Student: The target is a bacterial protein containing a DUF4258 domain, and this sequence may be just one domain of it: MRVLSEVVITNPRGWAVDTYVIIFLLELKKAVASKQFAVIPREKNNAFLARCGMTPAEREELVAGLTSHDYMSGPEYDRDYPKEQDIWKFKKRFGRREIYIKLKLVTKGNGYYAKCLSFHD

The starting design is a 67-residue minibinder: SDAARDRERRRIRRRLRISIRIAARLQEFLEDGAEDGSGMSDEDIEEIIRLLAGHRRVIARLLRELA

Predicted complex (target, then binder):
């Protein structure tokens, strides 16, 4: 089901944003549980893990554990890949750091593949 | 005007379709959450129930506006 693809067109007042964030996070959890998740291997993402001593498994758990309280913004148009799905941004405190997380849910069959574009302070 | 009424009714119908899809998806998550290994917490379930109730109220209101 493609509920998220309609958010941009009909993004009404606050309650609808809350609903779409919750649905996004539920779809994200499902994708992660189904091994349909990857972090893009950008230098900044890799360097952050090394700096804070976080394993890829711990990063994955943190992403799957995001809540609506971590929501920062989105859906937002991806200017670099205009034909891909929109970007959703989250911010999660980790010790004394704040981690900026950019996520995308790409349609794959009857579900989603989750891409993490950014995971760093 | 007739054009304005037509635009308003089309807007309502589109919002209704979207709300029905949202409610259906939320209901699917609740049904999946009854199975072991769903990944959903009790907090997730409570949130879905609250959102579903809200969207069902919106659906009822929009249906009345089209009546």
């Amino acid at each position: 089901m493609r509920v998220l693809s309609e958010v941009v067109i009909t993004n009404p007042r606050g309650w609808a944003v809350d609903t779409y964030v919750i649905i996004f996070l539920l779809e994200l959890k499902k994708a992660v549980a189904s091994k349909q998740f990857a972090v893009i291997p950008r230098e900044k993402n890799n360097a952050f893990l090394a700096r804070c001593g976080m394993t890829p498994a711990e990063r994955e758990e943190l992403v799957a554990g995001l809540t609506s309280h971590d929501y920062m913004s989105g859906p937002e148009y991806d200017r670099d890949y205009p034909k891909e799905q929109d970007i959703w941004k989250f911010k999660k405190r980790f010790g004394r750091r704040e981690i900026y997380i950019k996520l995308k849910l790409v349609t794959k069959g009857n579900g989603y593949y989750a891409k993490c574009l950014s995971f760093h302070d | 005007s007739d054009a304005a009424r037509d635009r308003e009714r089309r807007r309502i119908r589109r919002r209704l379709r979207i709300s029905i899809r949202i409610a259906a998806r939320l209901q699917e998550f609740l049904e999946d959450g009854a199975e072991d290994g769903s990944g959903m917490s009790d907090e997730d379930i409570e949130e879905i129930i609250r959102l579903l109730a809200g969207h069902r109220r919106v659906i009822a209101r929009l249906l009345r506006e089209l009546a």

What does the site look like?

Tutor: It is a helical surface where the target's hydrophobic W15, Y20, I22, I23 and L26 lie alongside polar T19 and charged E6, E27, K29 and K30. The binder faces it with two helices joined by a loop. Every structure and outcome here is computed, with each mutation's effect inferred from a model of the complex rather than measured.

Student: Taking the start as the reference, what does the binder mutation F29L do?

Tutor: It is predicted to boost binding, and this variant becomes the reference. In the first helix, phenylalanine rests against the target's L26 and E27. Leucine keeps both and also reaches I23, while binder D32 gains contact with target K30. A branched aliphatic side chain probably fits this hydrophobic patch better than a flat ring.

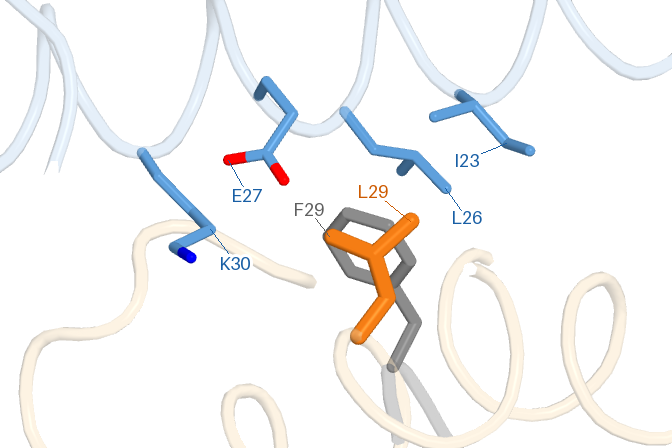
F29L is shown with target I23, L26, E27 and K30, with the old side chain gray, the new one orange and the target's residues blue. In every panel, a dashed line is a polar contact in that particular model; a bond that most other predictions lack is treated as absent in the text.

Student: What about I18V together with R25K?

Tutor: Computed binding goes up, and both mutations join the reference. Both are in the first helix. Valine keeps isoleucine's contact with target V7. Lysine keeps arginine's contact with target I23 and its salt bridge to E27, and now also lies against E27. That may be a snugger fit, but neither mutation can take the credit alone.

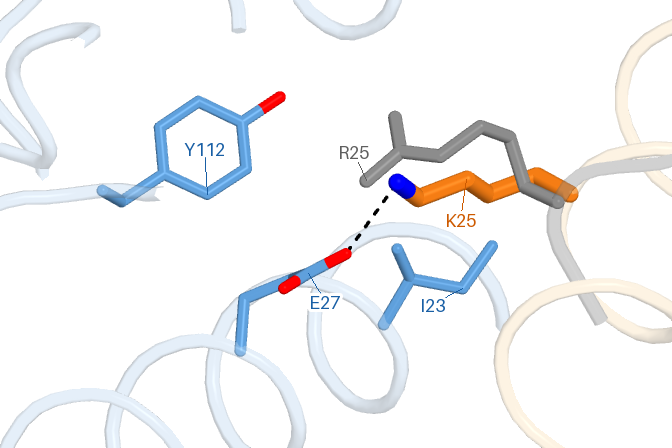
R25K is shown with target I23, E27 and Y112.

Student: And R21P, in the same helix?

Tutor: Predicted binding is essentially unchanged, so the reference stays. Arginine only grazes the target's V3 and E6, proline makes no lasting contact, and binder V18 loses target V7. Proline usually disrupts helices, so the tolerance suggests that this stretch contributes little.

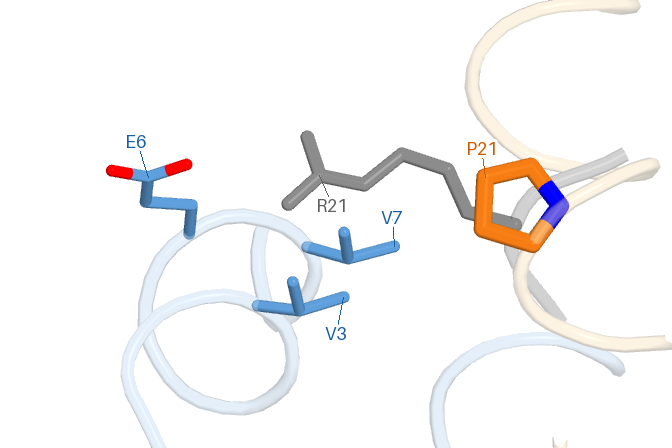
R21P is shown with target V3, E6 and V7.

Student: How does D44N fare?

Tutor: It brings a large predicted loss and is dropped. In the second helix, aspartate touches target L26 and forms a salt bridge with K29. Asparagine is similar in size and touches both, but it is neutral and the bridge disappears. That points to the charge as important.

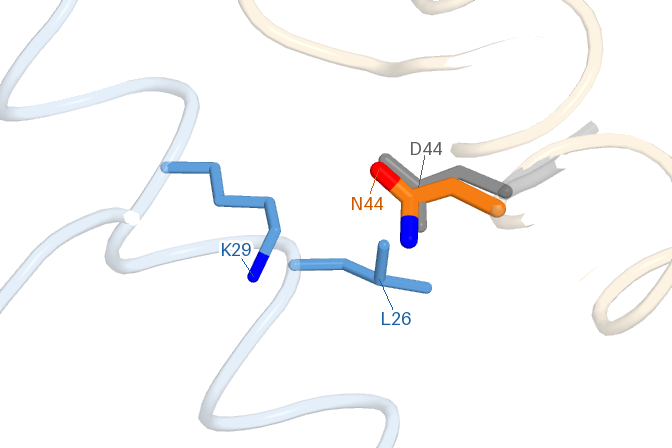
D44N is shown with target L26 and K29.

Student: What if D44N is combined with I48L?

Tutor: Computed binding again falls far below the reference. The bridge to target K29 is missing, and binder L29, D32 and M40 lose contacts around target L26 and K30. Leucine at 48, a turn further along the helix, meets target L26 just as isoleucine does. Since D44N is so costly alone, we cannot judge I48L separately.

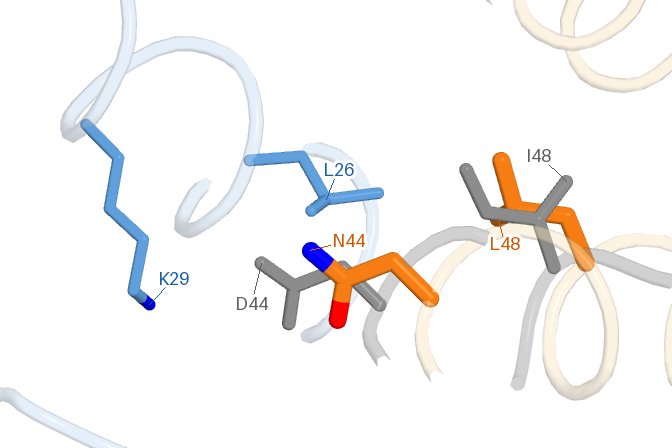
D44N and I48L are shown with target L26 and K29.

Student: What happens with E47L?

Tutor: Predicted binding stays about level, and the mutation is not kept. Glutamate and leucine at this second-helix position both lean on the target's I22, while the binder's own I22 picks up target A16 and T19. The negative charge seems dispensable here.

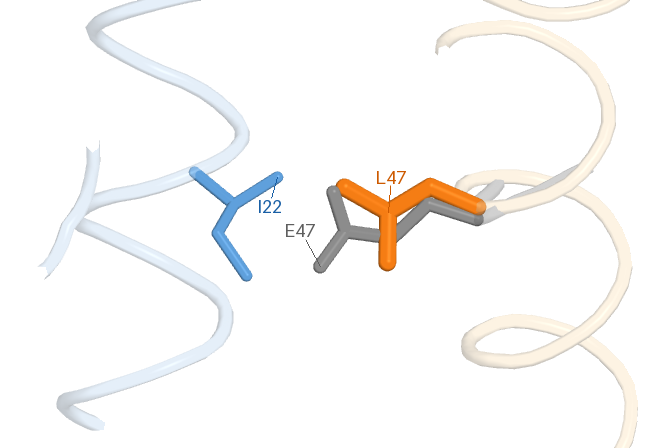
E47L is shown with target I22.

Student: And S38D, in the loop?

Tutor: This variant is much less likely to bind, by the model. Serine brushes the target's K29, K30 and A33. Aspartate settles against K30 without forming a salt bridge, and binder D32 and M40 lose their contact with that lysine. The new acid may displace better partners, so an opposite charge nearby is no guarantee of a gain.

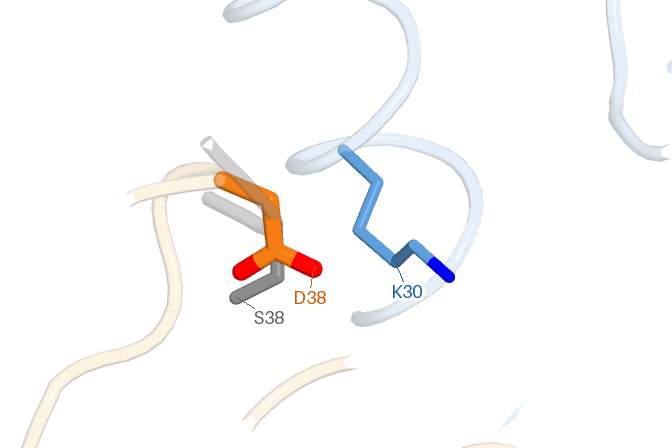
S38D is shown with target K30.

Student: What does D44E do?

Tutor: It is predicted to diminish binding sharply. The model cannot place this variant reliably, so there are no new contacts to compare with aspartate's bridge to target K29. Glutamate keeps the charge but is one carbon longer. Together with D44N, this suggests that both charge and reach matter.

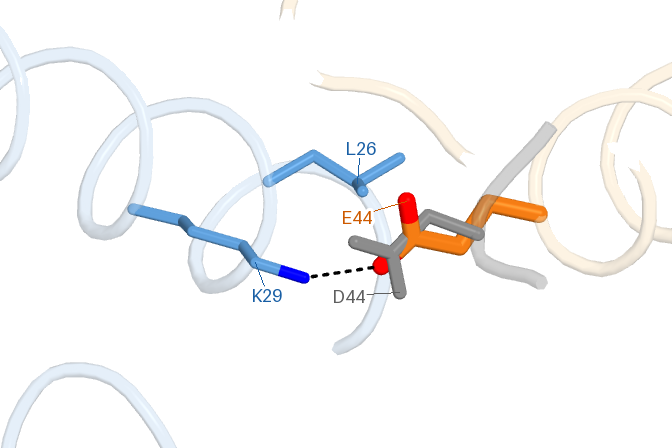
D44E is shown with target L26 and K29.

Student: How about G39S?

Tutor: Computed binding goes down steeply. This loop glycine lightly touches target K29 and A33, and serine lightly touches K30 and A33. Nearby, binder L29 and M40 lose target L26, and D32 loses contact with K30. Glycine can adopt backbone angles that other residues resist, so the loop may need it to position its neighbors.

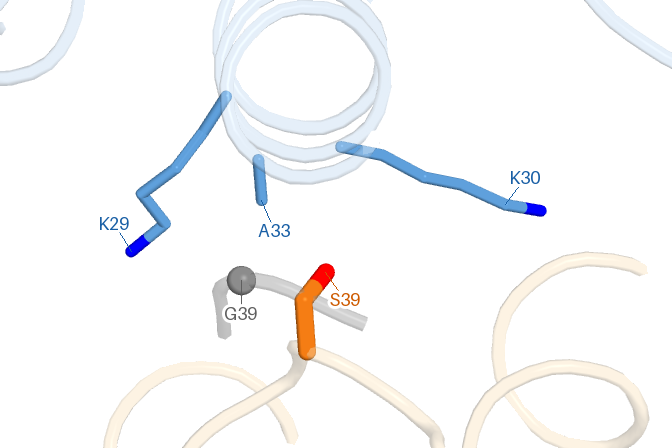
G39S is shown with target K29, K30 and A33.

Student: What is the outcome of E47Y?

Tutor: It gives a large predicted loss. Tyrosine touches target I22 as glutamate does, so the contacts do not explain it. Since leucine is tolerated, the ring's bulk is a likelier cause than the missing charge.

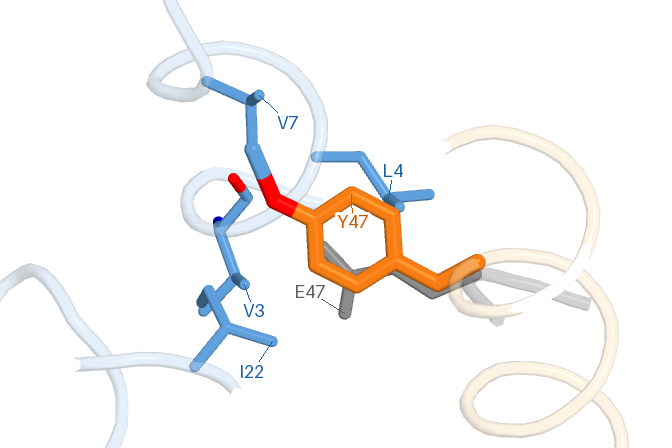
E47Y is shown with target V3, L4, V7 and I22.

Student: And L29V?

Tutor: Predicted binding is greatly reduced. Leucine sits firmly against the target's I23, L26 and E27, whereas the shorter valine only skims I23 and L26. The salt bridges from binder K25 to target E27 and from binder D32 to target K30 both vanish. New contacts form earlier in the helix, including a bridge from binder R17 to target E6, but they apparently cannot compensate. Leucine's reach seems to help seat the helix.

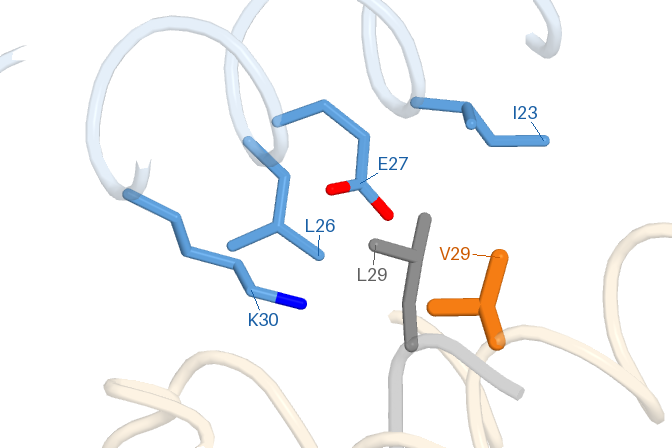
L29V is shown with target I23, L26, E27 and K30.

Student: What about L29Q?

Tutor: That variant is far less likely to bind, by the model, which finds no dependable arrangement for the complex. Any explanation is tentative, but glutamine would put a polar amide where leucine covers target I23 and L26. The position appears to need hydrophobic character as well as length.

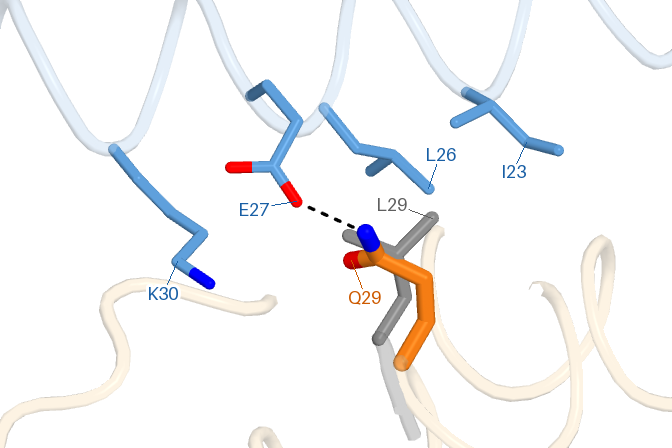
L29Q is shown with target I23, L26, E27 and K30.

Student: How does D32R turn out?

Tutor: It is predicted to diminish binding greatly. Aspartate, in the first helix, forms a salt bridge with target K30, and arginine puts a positive charge beside that lysine instead. It gains a hydrogen bond to the backbone of target N110, but binder K25 loses target I23 and its bridge to E27. Replacing attraction with repulsion probably unsettles this part of the helix.

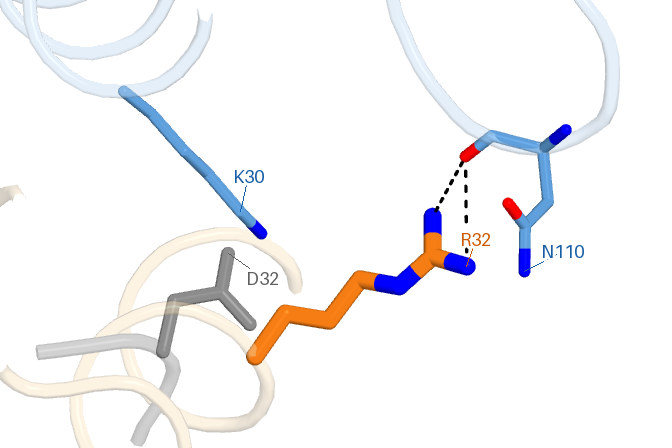
D32R is shown with target K30 and N110.

Student: And R21E?

Tutor: Computed binding hardly moves, and the reference stands. Glutamate grazes target Y20 in place of arginine's faint contacts with V3 and E6. As with proline, the position looks permissive. Binder K25 also loses its bridge to target E27, which suggests that this bridge is not essential by itself.

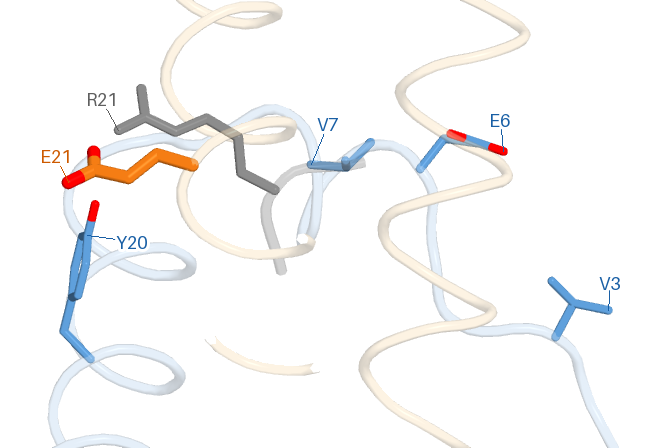
R21E is shown with target V3, E6, V7 and Y20.

Student: What does E47R do?

Tutor: Predicted binding is reduced, though less than with tyrosine. Arginine still touches target I22, so the contacts again give no clear reason. With glutamate and leucine about equal, the position may simply suit medium-sized side chains better than long or bulky ones.

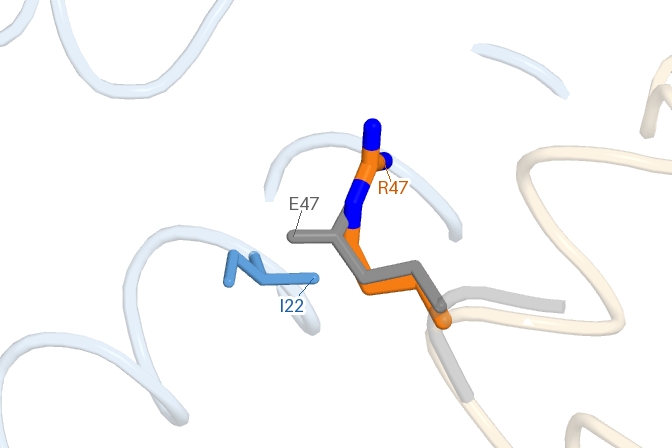
E47R is shown with target I22.

Student: What about L62A?

Tutor: Predicted binding is about the same, so it is not carried forward. Neither side chain, late in the second helix, makes a persistent contact with the target. Binder R15 and V18 gain contact with target W15, to no evident benefit.

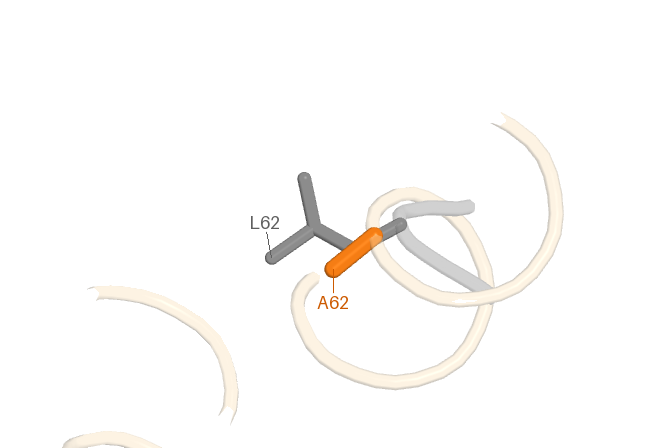
L62A is shown with no target residue close enough to be drawn.

Student: And M40F?

Tutor: Computed binding goes up, and this variant becomes the reference. From the loop, methionine touches the target's L26 and K30. Phenylalanine keeps both and adds K29. Lysines have long hydrocarbon stems beneath their charged tips, and a broad ring can plausibly cover those stems and the leucine together.

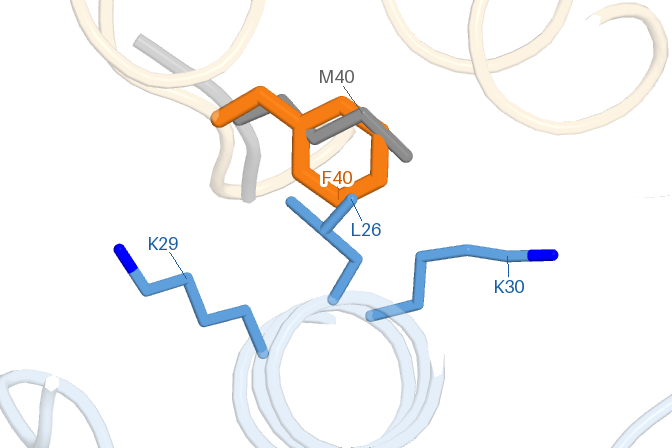
M40F is shown with target L26, K29 and K30.

Student: Which design is best overall?

Tutor: The one carrying I18V, R25K, F29L and M40F, which has a confidently modelled interface and a large predicted gain over the start: SDAARDRERRRIRRRLRVSIRIAAKLQELLEDGAEDGSGFSDEDIEEIIRLLAGHRRVIARLLRELA

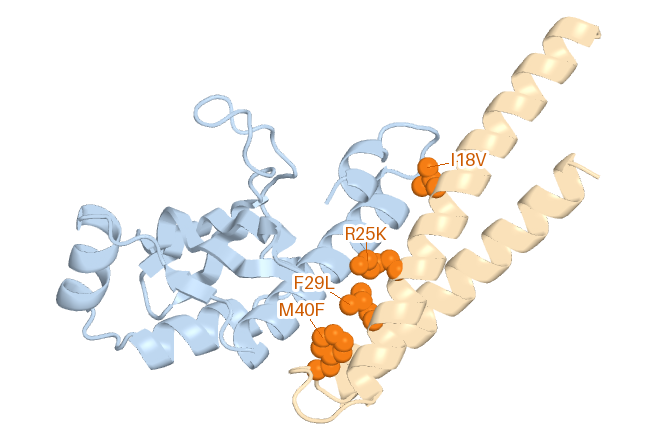
The whole final complex is shown with the target pale blue, the binder pale orange and the side chains that differ from the start as orange spheres.

Student: So what does this target want from a binder?

Tutor: The predictions favor hydrophobic cover over the target's I23 and L26, flanked by acids that meet its lysines. On the binder, that means leucine at 29, phenylalanine at 40, aspartate at 44 for target K29 and aspartate at 32 for target K30. Binder K25 pairs with target E27, though its own contribution is uncertain. Binder I22, L26, L51 and H55 extend the modelled interface across target Y20, I23, I22, T19 and W15, but no variant tests them.

The predictions also favor keeping serine and glycine at binder positions 38 and 39, and glutamate or leucine at 47, while 21 and 62 tolerate the changes tried. They argue against a shorter or polar residue at 29, a neutral or longer one at 44, a positive charge at 32, an acid at 38, and tyrosine or arginine at 47.